The surface this binder covers is made of helices, neighbouring strands and connecting loops on a cyclic nucleotide-binding domain-containing protein from Bacteroidales. It mixes aromatic side chains with charged ones.

Target: MQPKSVFFERLLLLPLFQGIGKTEFWEIAERIRIGFQKLSREALIVEQDTPCDVLHFILSGNICVHQTSNEHTYILYEYFDQPMVIQPEALFGLRTRYTRTFSTTSSTELLKVEKAAVRDILFYYPTFRINYLNMVSTQMQQASLLLWRATPNHLNNRFVRFLINRSLRPAGHKVLKIKMEQLAWELNETRLNVSRMLHDLQDKKLVEMRRGNIVIPSFEALIQNYG

Starting 85-residue minibinder: MGGLLKLSDEQIAEILRKVGFTEEQVESFIFAVRAEEGSDEKVNALIKRDPKKAKRYIDAAYNMFFEFPDKMPEVLRLAREEAKR

All structures and outcomes here are computed, not measured. Substitutions always refer to the binder, and each candidate is made from the best design so far and compared with it.

Q: F66, in binder helix 4, rests against target F36, Q37, K38 and E109. How does F66L compare with the starting design?

A: It probably underperforms by a wide margin, with no reliable pose, so F66 stays. Leucine may be too small to cover these strand residues as a flat ring does.

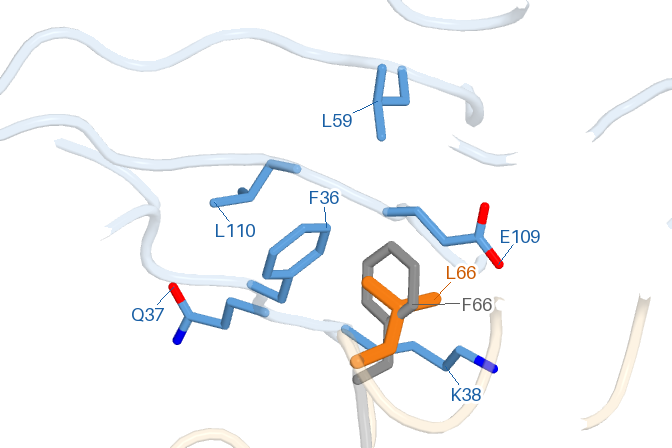
F66L overlaid on the earlier pose near target F36, Q37, K38 and E109, with the old side chain gray, the new one orange and target residues blue. These views use one predicted model apiece and draw its polar contacts as dashes; the discussion ignores those that don't recur across predictions.

Q: Binder P73, in helix 5, lies against target R33. Does predicted binding drop with P73N?

A: No, it climbs sharply, and N73 is carried forward. Asparagine keeps the R33 contact and adds a hydrogen bond to the target's I34 backbone. That bond, which proline cannot donate, likely explains the gain.

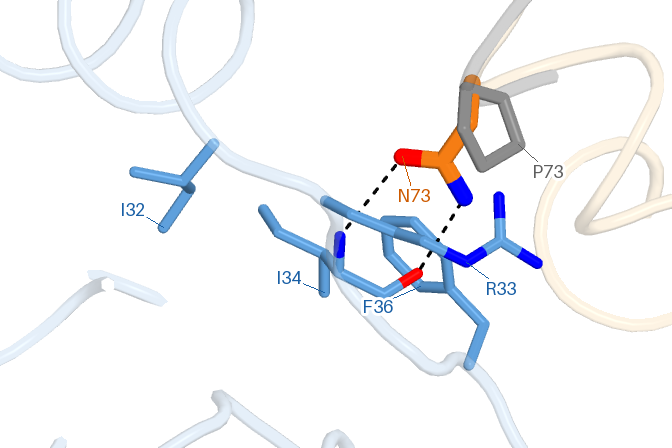
P73N beside target R33 and I34.

Q: Binder M1 and L5, in the opening loop, touch target T23 and W26 respectively, while F66 meets target F36, Q37 and E109. Is the binder improved by M1R/L5Y/F66M?

A: It appears not; predicted binding worsens greatly and the set is dropped. R1 still touches T23 and Y5 hydrogen-bonds to W26, but M66 loses Q37. The missing ring is a plausible cause, though not an isolated one.

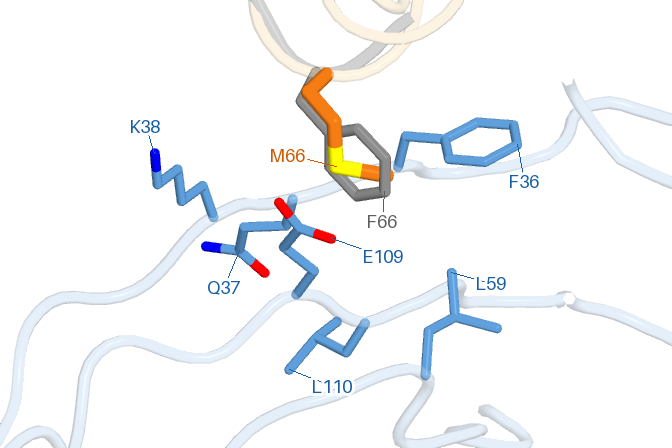
F66M near target F36, Q37 and E109.

Q: Binder L5 leans on target W26. Does L5Y alone favour binding or disfavour it?

A: Neither, the prediction suggests, so L5 stays. Tyrosine only grazes target K22, T23 and W26, and binder L4 loses W26. The previous loss therefore probably involved M1R or F66M.

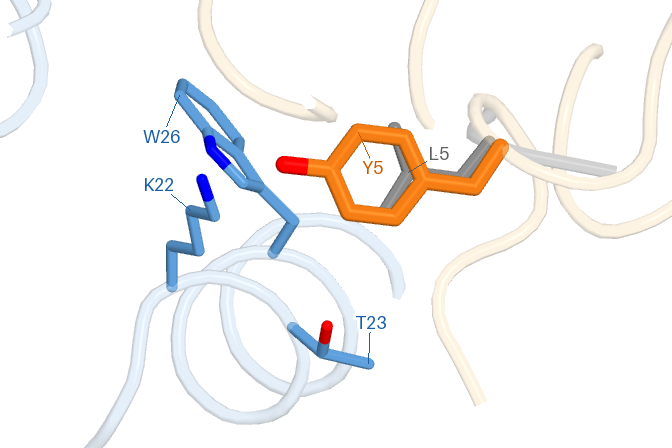
L5Y near target K22, T23 and W26.

Q: Binder A79, in helix 5, just brushes target E30. How does A79H compare with the best design so far?

A: It probably matches it and is not kept. Histidine contacts and hydrogen-bonds to E30, while binder Y62 gains target V6 and binder M1 loses target T23. A bond to an exposed glutamate may barely repay the water it displaces.

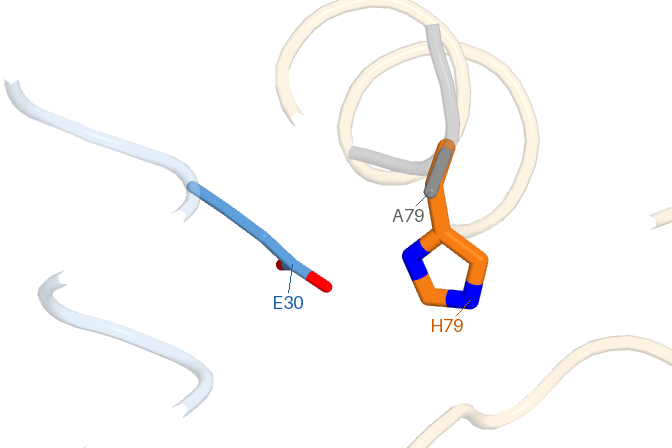
A79H beside target E30.

Q: Binder E36, in helix 2, touches target F8 and W26 and makes a backbone hydrogen bond with K22. Binder I47 and D59 have no consistent contacts. Does predicted binding drop with E36R/I47V/D59N?

A: Yes, steeply; no dependable pose emerges and the set is discarded. Arginine near target K22 could be repelled, but the substitutions cannot be separated here.

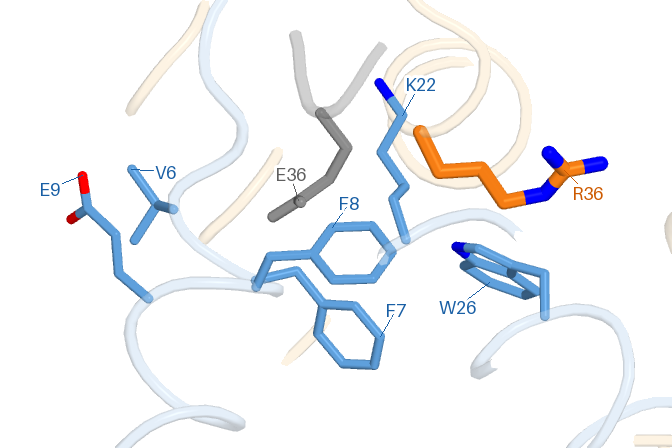
E36R near target F8, K22 and W26.

Q: Binder F65 sits against target F7 and F36, N73 holds target R33 and I34, and K48 has no lasting contact. Is the binder improved by K48R/F65G/N73F?

A: It appears not; the prediction is far worse, with no trustworthy pose, and none is kept. Glycine removes a ring and tends to loosen helices, while phenylalanine cannot make asparagine's hydrogen bond. Either could be responsible.

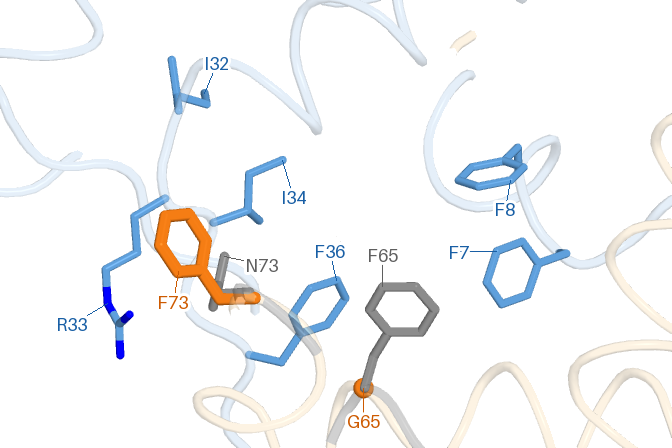
N73F and F65G near target F7, R33, I34 and F36.

Q: Binder P69, in helix 5, rests on target F36. Does P69A favour binding or disfavour it?

A: Neither, it seems from the model, and P69 stays. Alanine also touches F36, suggesting that proline's ring is dispensable.

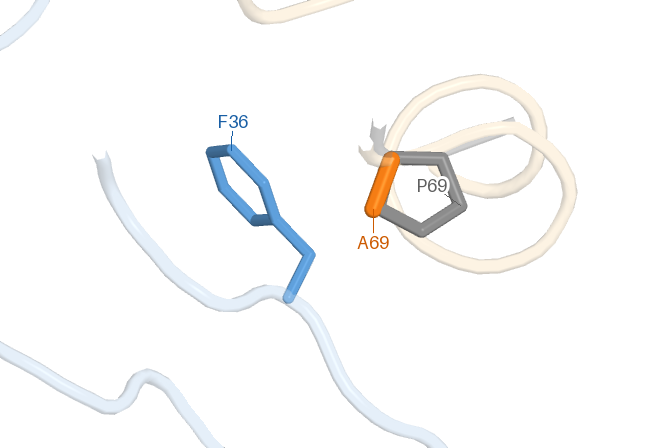
P69A beside target F36.

Q: At that same contact with target F36, how does P69V compare with the best design so far?

A: It probably underperforms badly, giving no credible pose, and is dropped. Since proline and alanine both fit, valine's branched side chain may crowd the target or strain the helix.

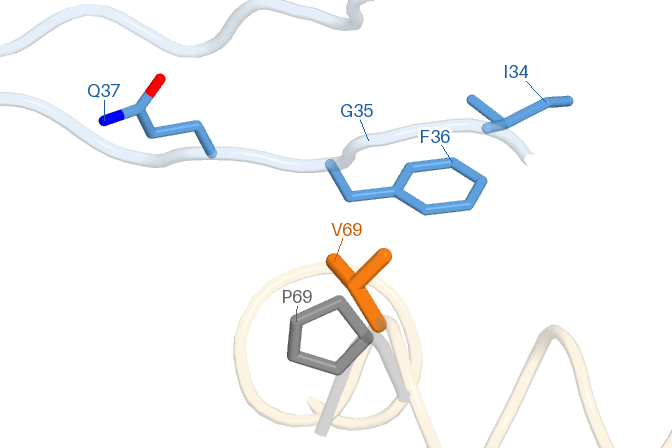
P69V overlaid on the earlier pose near target G35 and F36.

Q: Along binder helix 5, N73 meets target R33 and I34, L76 covers target A29 and E30, and A79 skims E30. Does predicted binding drop with N73Y/L76E/A79I?

A: Yes, heavily, leaving no convincing pose, so the set is rejected. Tyrosine probably forfeits the backbone bond, and E76 would put negative charge beside target E30. Their individual effects are unknown.

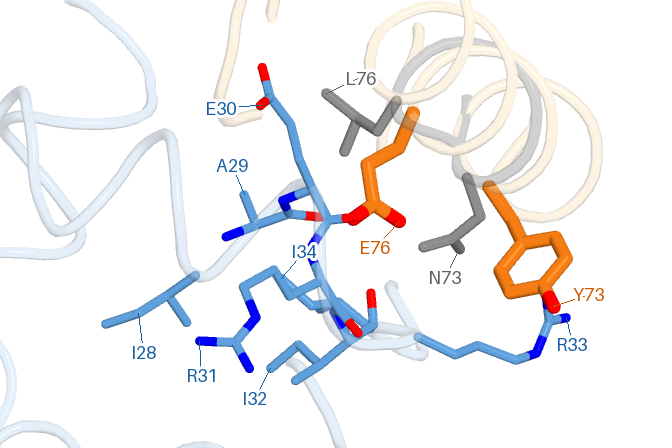
N73Y and L76E overlaid on the earlier pose near target A29, E30, R33 and I34.

Q: Binder M1 touches target T23, D70 forms a salt bridge with target R33, and D59 has no regular partner. Is the binder improved by M1V/D59E/D70E?

A: It appears not; the prediction hardly changes and the set is not adopted. V1 keeps T23, E70 keeps the salt bridge, and E59 remains unpartnered. Preserving each side chain's character seems to preserve its role.

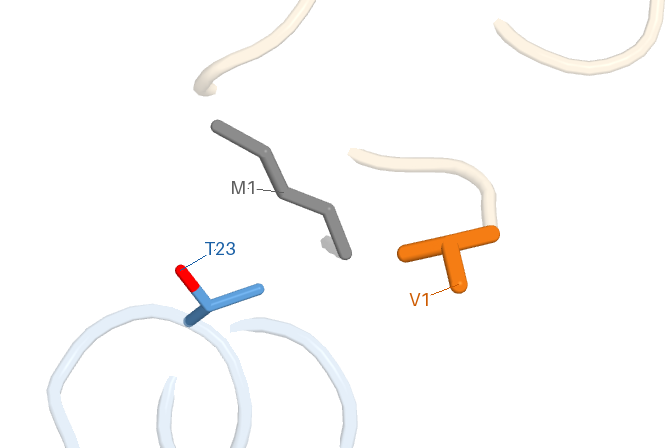
M1V beside target T23, with the old binder overlaid on the new pose.

Q: Binder F65, in helix 4, nestles against target F7 and F36. Does F65M favour binding or disfavour it?

A: The prediction disfavours it, so F65 stays. Methionine reaches both rings and target V6, but binder Y62 loses F7. A rigid ring may organize this aromatic cluster better than a flexible chain.

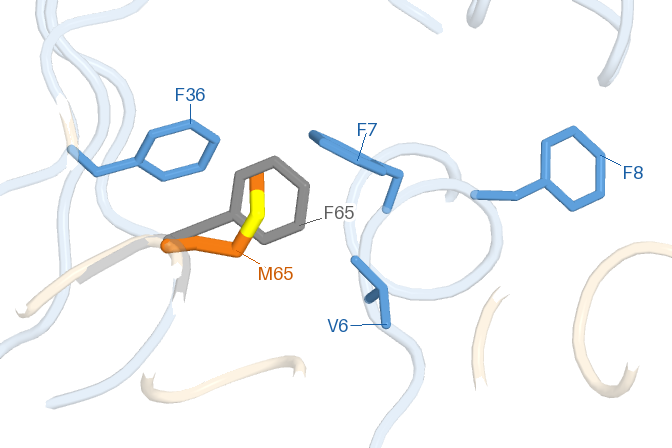
F65M near target V6, F7 and F36.

Q: Binder I30, in helix 2, makes no consistent contact with the target. How does I30V compare with the best design so far?

A: It probably outperforms it, and V30 is carried forward. Valine has no consistent contact either, so the contacts do not explain the gain.

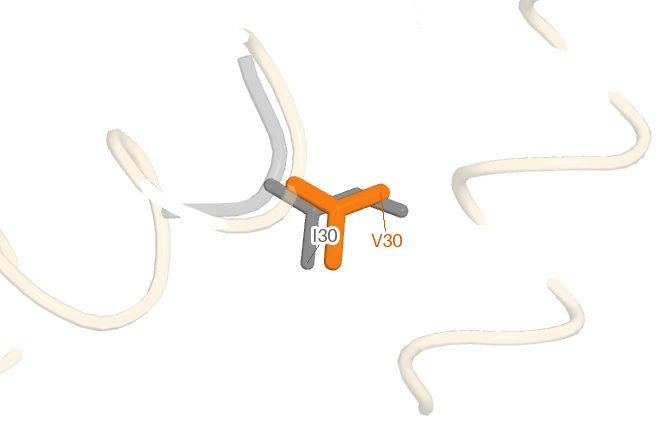
I30V, with no target residue close enough to be drawn.

Q: Binder N73 touches target R33 and bonds to the I34 backbone. Does predicted binding drop with N73E?

A: Yes, it plunges, and N73 stays. Glutamate forms a salt bridge with R33 but cannot donate the backbone bond. The pose shifts: binder F66 gains target K38, while binder L4 loses target W26 and E30 and binder F65 loses W26. Charge pairing seems a poor replacement for the bond to I34.

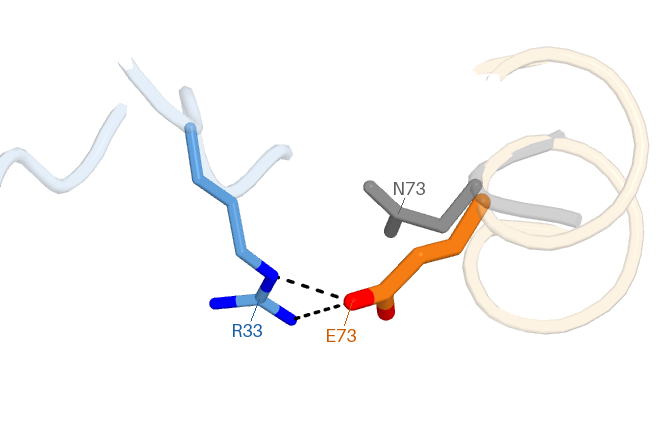
N73E beside target R33, with the old binder overlaid on the new pose.

Q: Binder L5 contacts target W26, E37 grazes target K22, and I47, in helix 3, now touches target P3. Is the binder improved by L5Y/E37T/I47V?

A: It appears so in the prediction, and all three are carried forward. Y5 and V47 keep their partners, while T37 has none. Binder E36 gains contact with target K22, and binder K55 touches target P3 and hydrogen-bonds to the K4 backbone. Binder L4 loses target W26, and binder Y62 gives up contacts including its bond to target E109. A closer grip on the target's N-terminus may outweigh those losses, though no single substitution can be credited from this candidate.

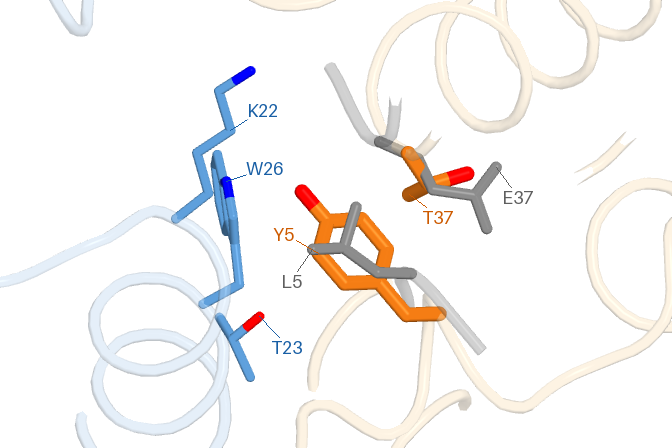
L5Y and E37T near target K22, T23 and W26.

Q: Binder V47 sits on target P3. Does the reversal V47I favour binding or disfavour it?

A: The prediction strongly disfavours it, so V47 stays. Isoleucine loses P3 and only brushes the target's M1, although binder Y5 gains target T23. In this background, the extra carbon may prevent a snug fit, suggesting that valine contributed to the previous gain.

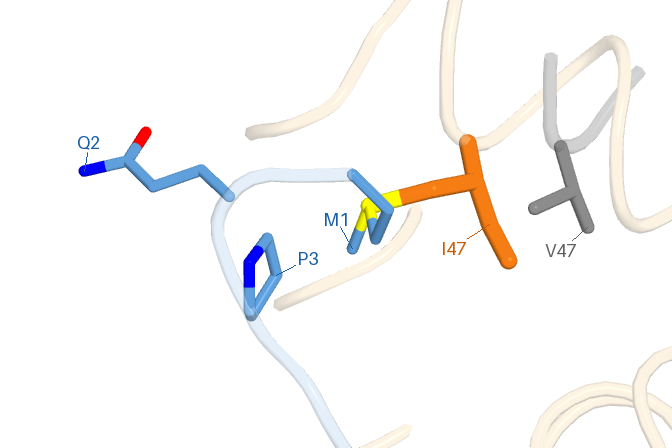
V47I near target M1, Q2 and P3.

The best design overall carries L5Y/I30V/E37T/I47V/P73N. It has a confidently modelled interface and is predicted to bind far better than the start.

Final design: MGGLYKLSDEQIAEILRKVGFTEEQVESFVFAVRAETGSDEKVNALVKRDPKKAKRYIDAAYNMFFEFPDKMNEVLRLAREEAKR

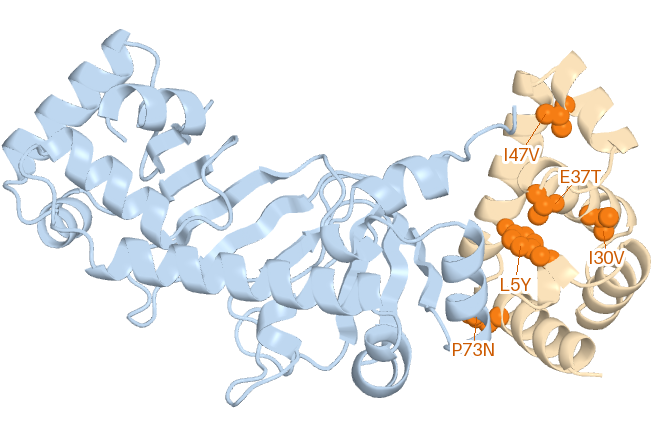
The final complex, with the target pale blue, the binder pale orange and side chains that differ from the start as orange spheres.

The predictions favour aromatic rings at binder positions 65 and 66, which join Y62 in covering target F7, W26 and F36. They favour asparagine at 73 for its bond to the target's I34 backbone, proline or alanine at 69 against target F36, and an acid at 70 opposite target R33. Binder L76 lies over target A29 and E30, though it was never changed alone. In the final background, valine is preferred at 47 against target P3, and valine at 30 helps for unexplained reasons.

They argue against leucine at 66, methionine at 65, valine at 69, glutamate at 73 and restoring isoleucine at 47. On this surface, an extra hydrogen bond or salt bridge to an exposed side chain seems to count for less than close fit and a well-placed bond to the backbone.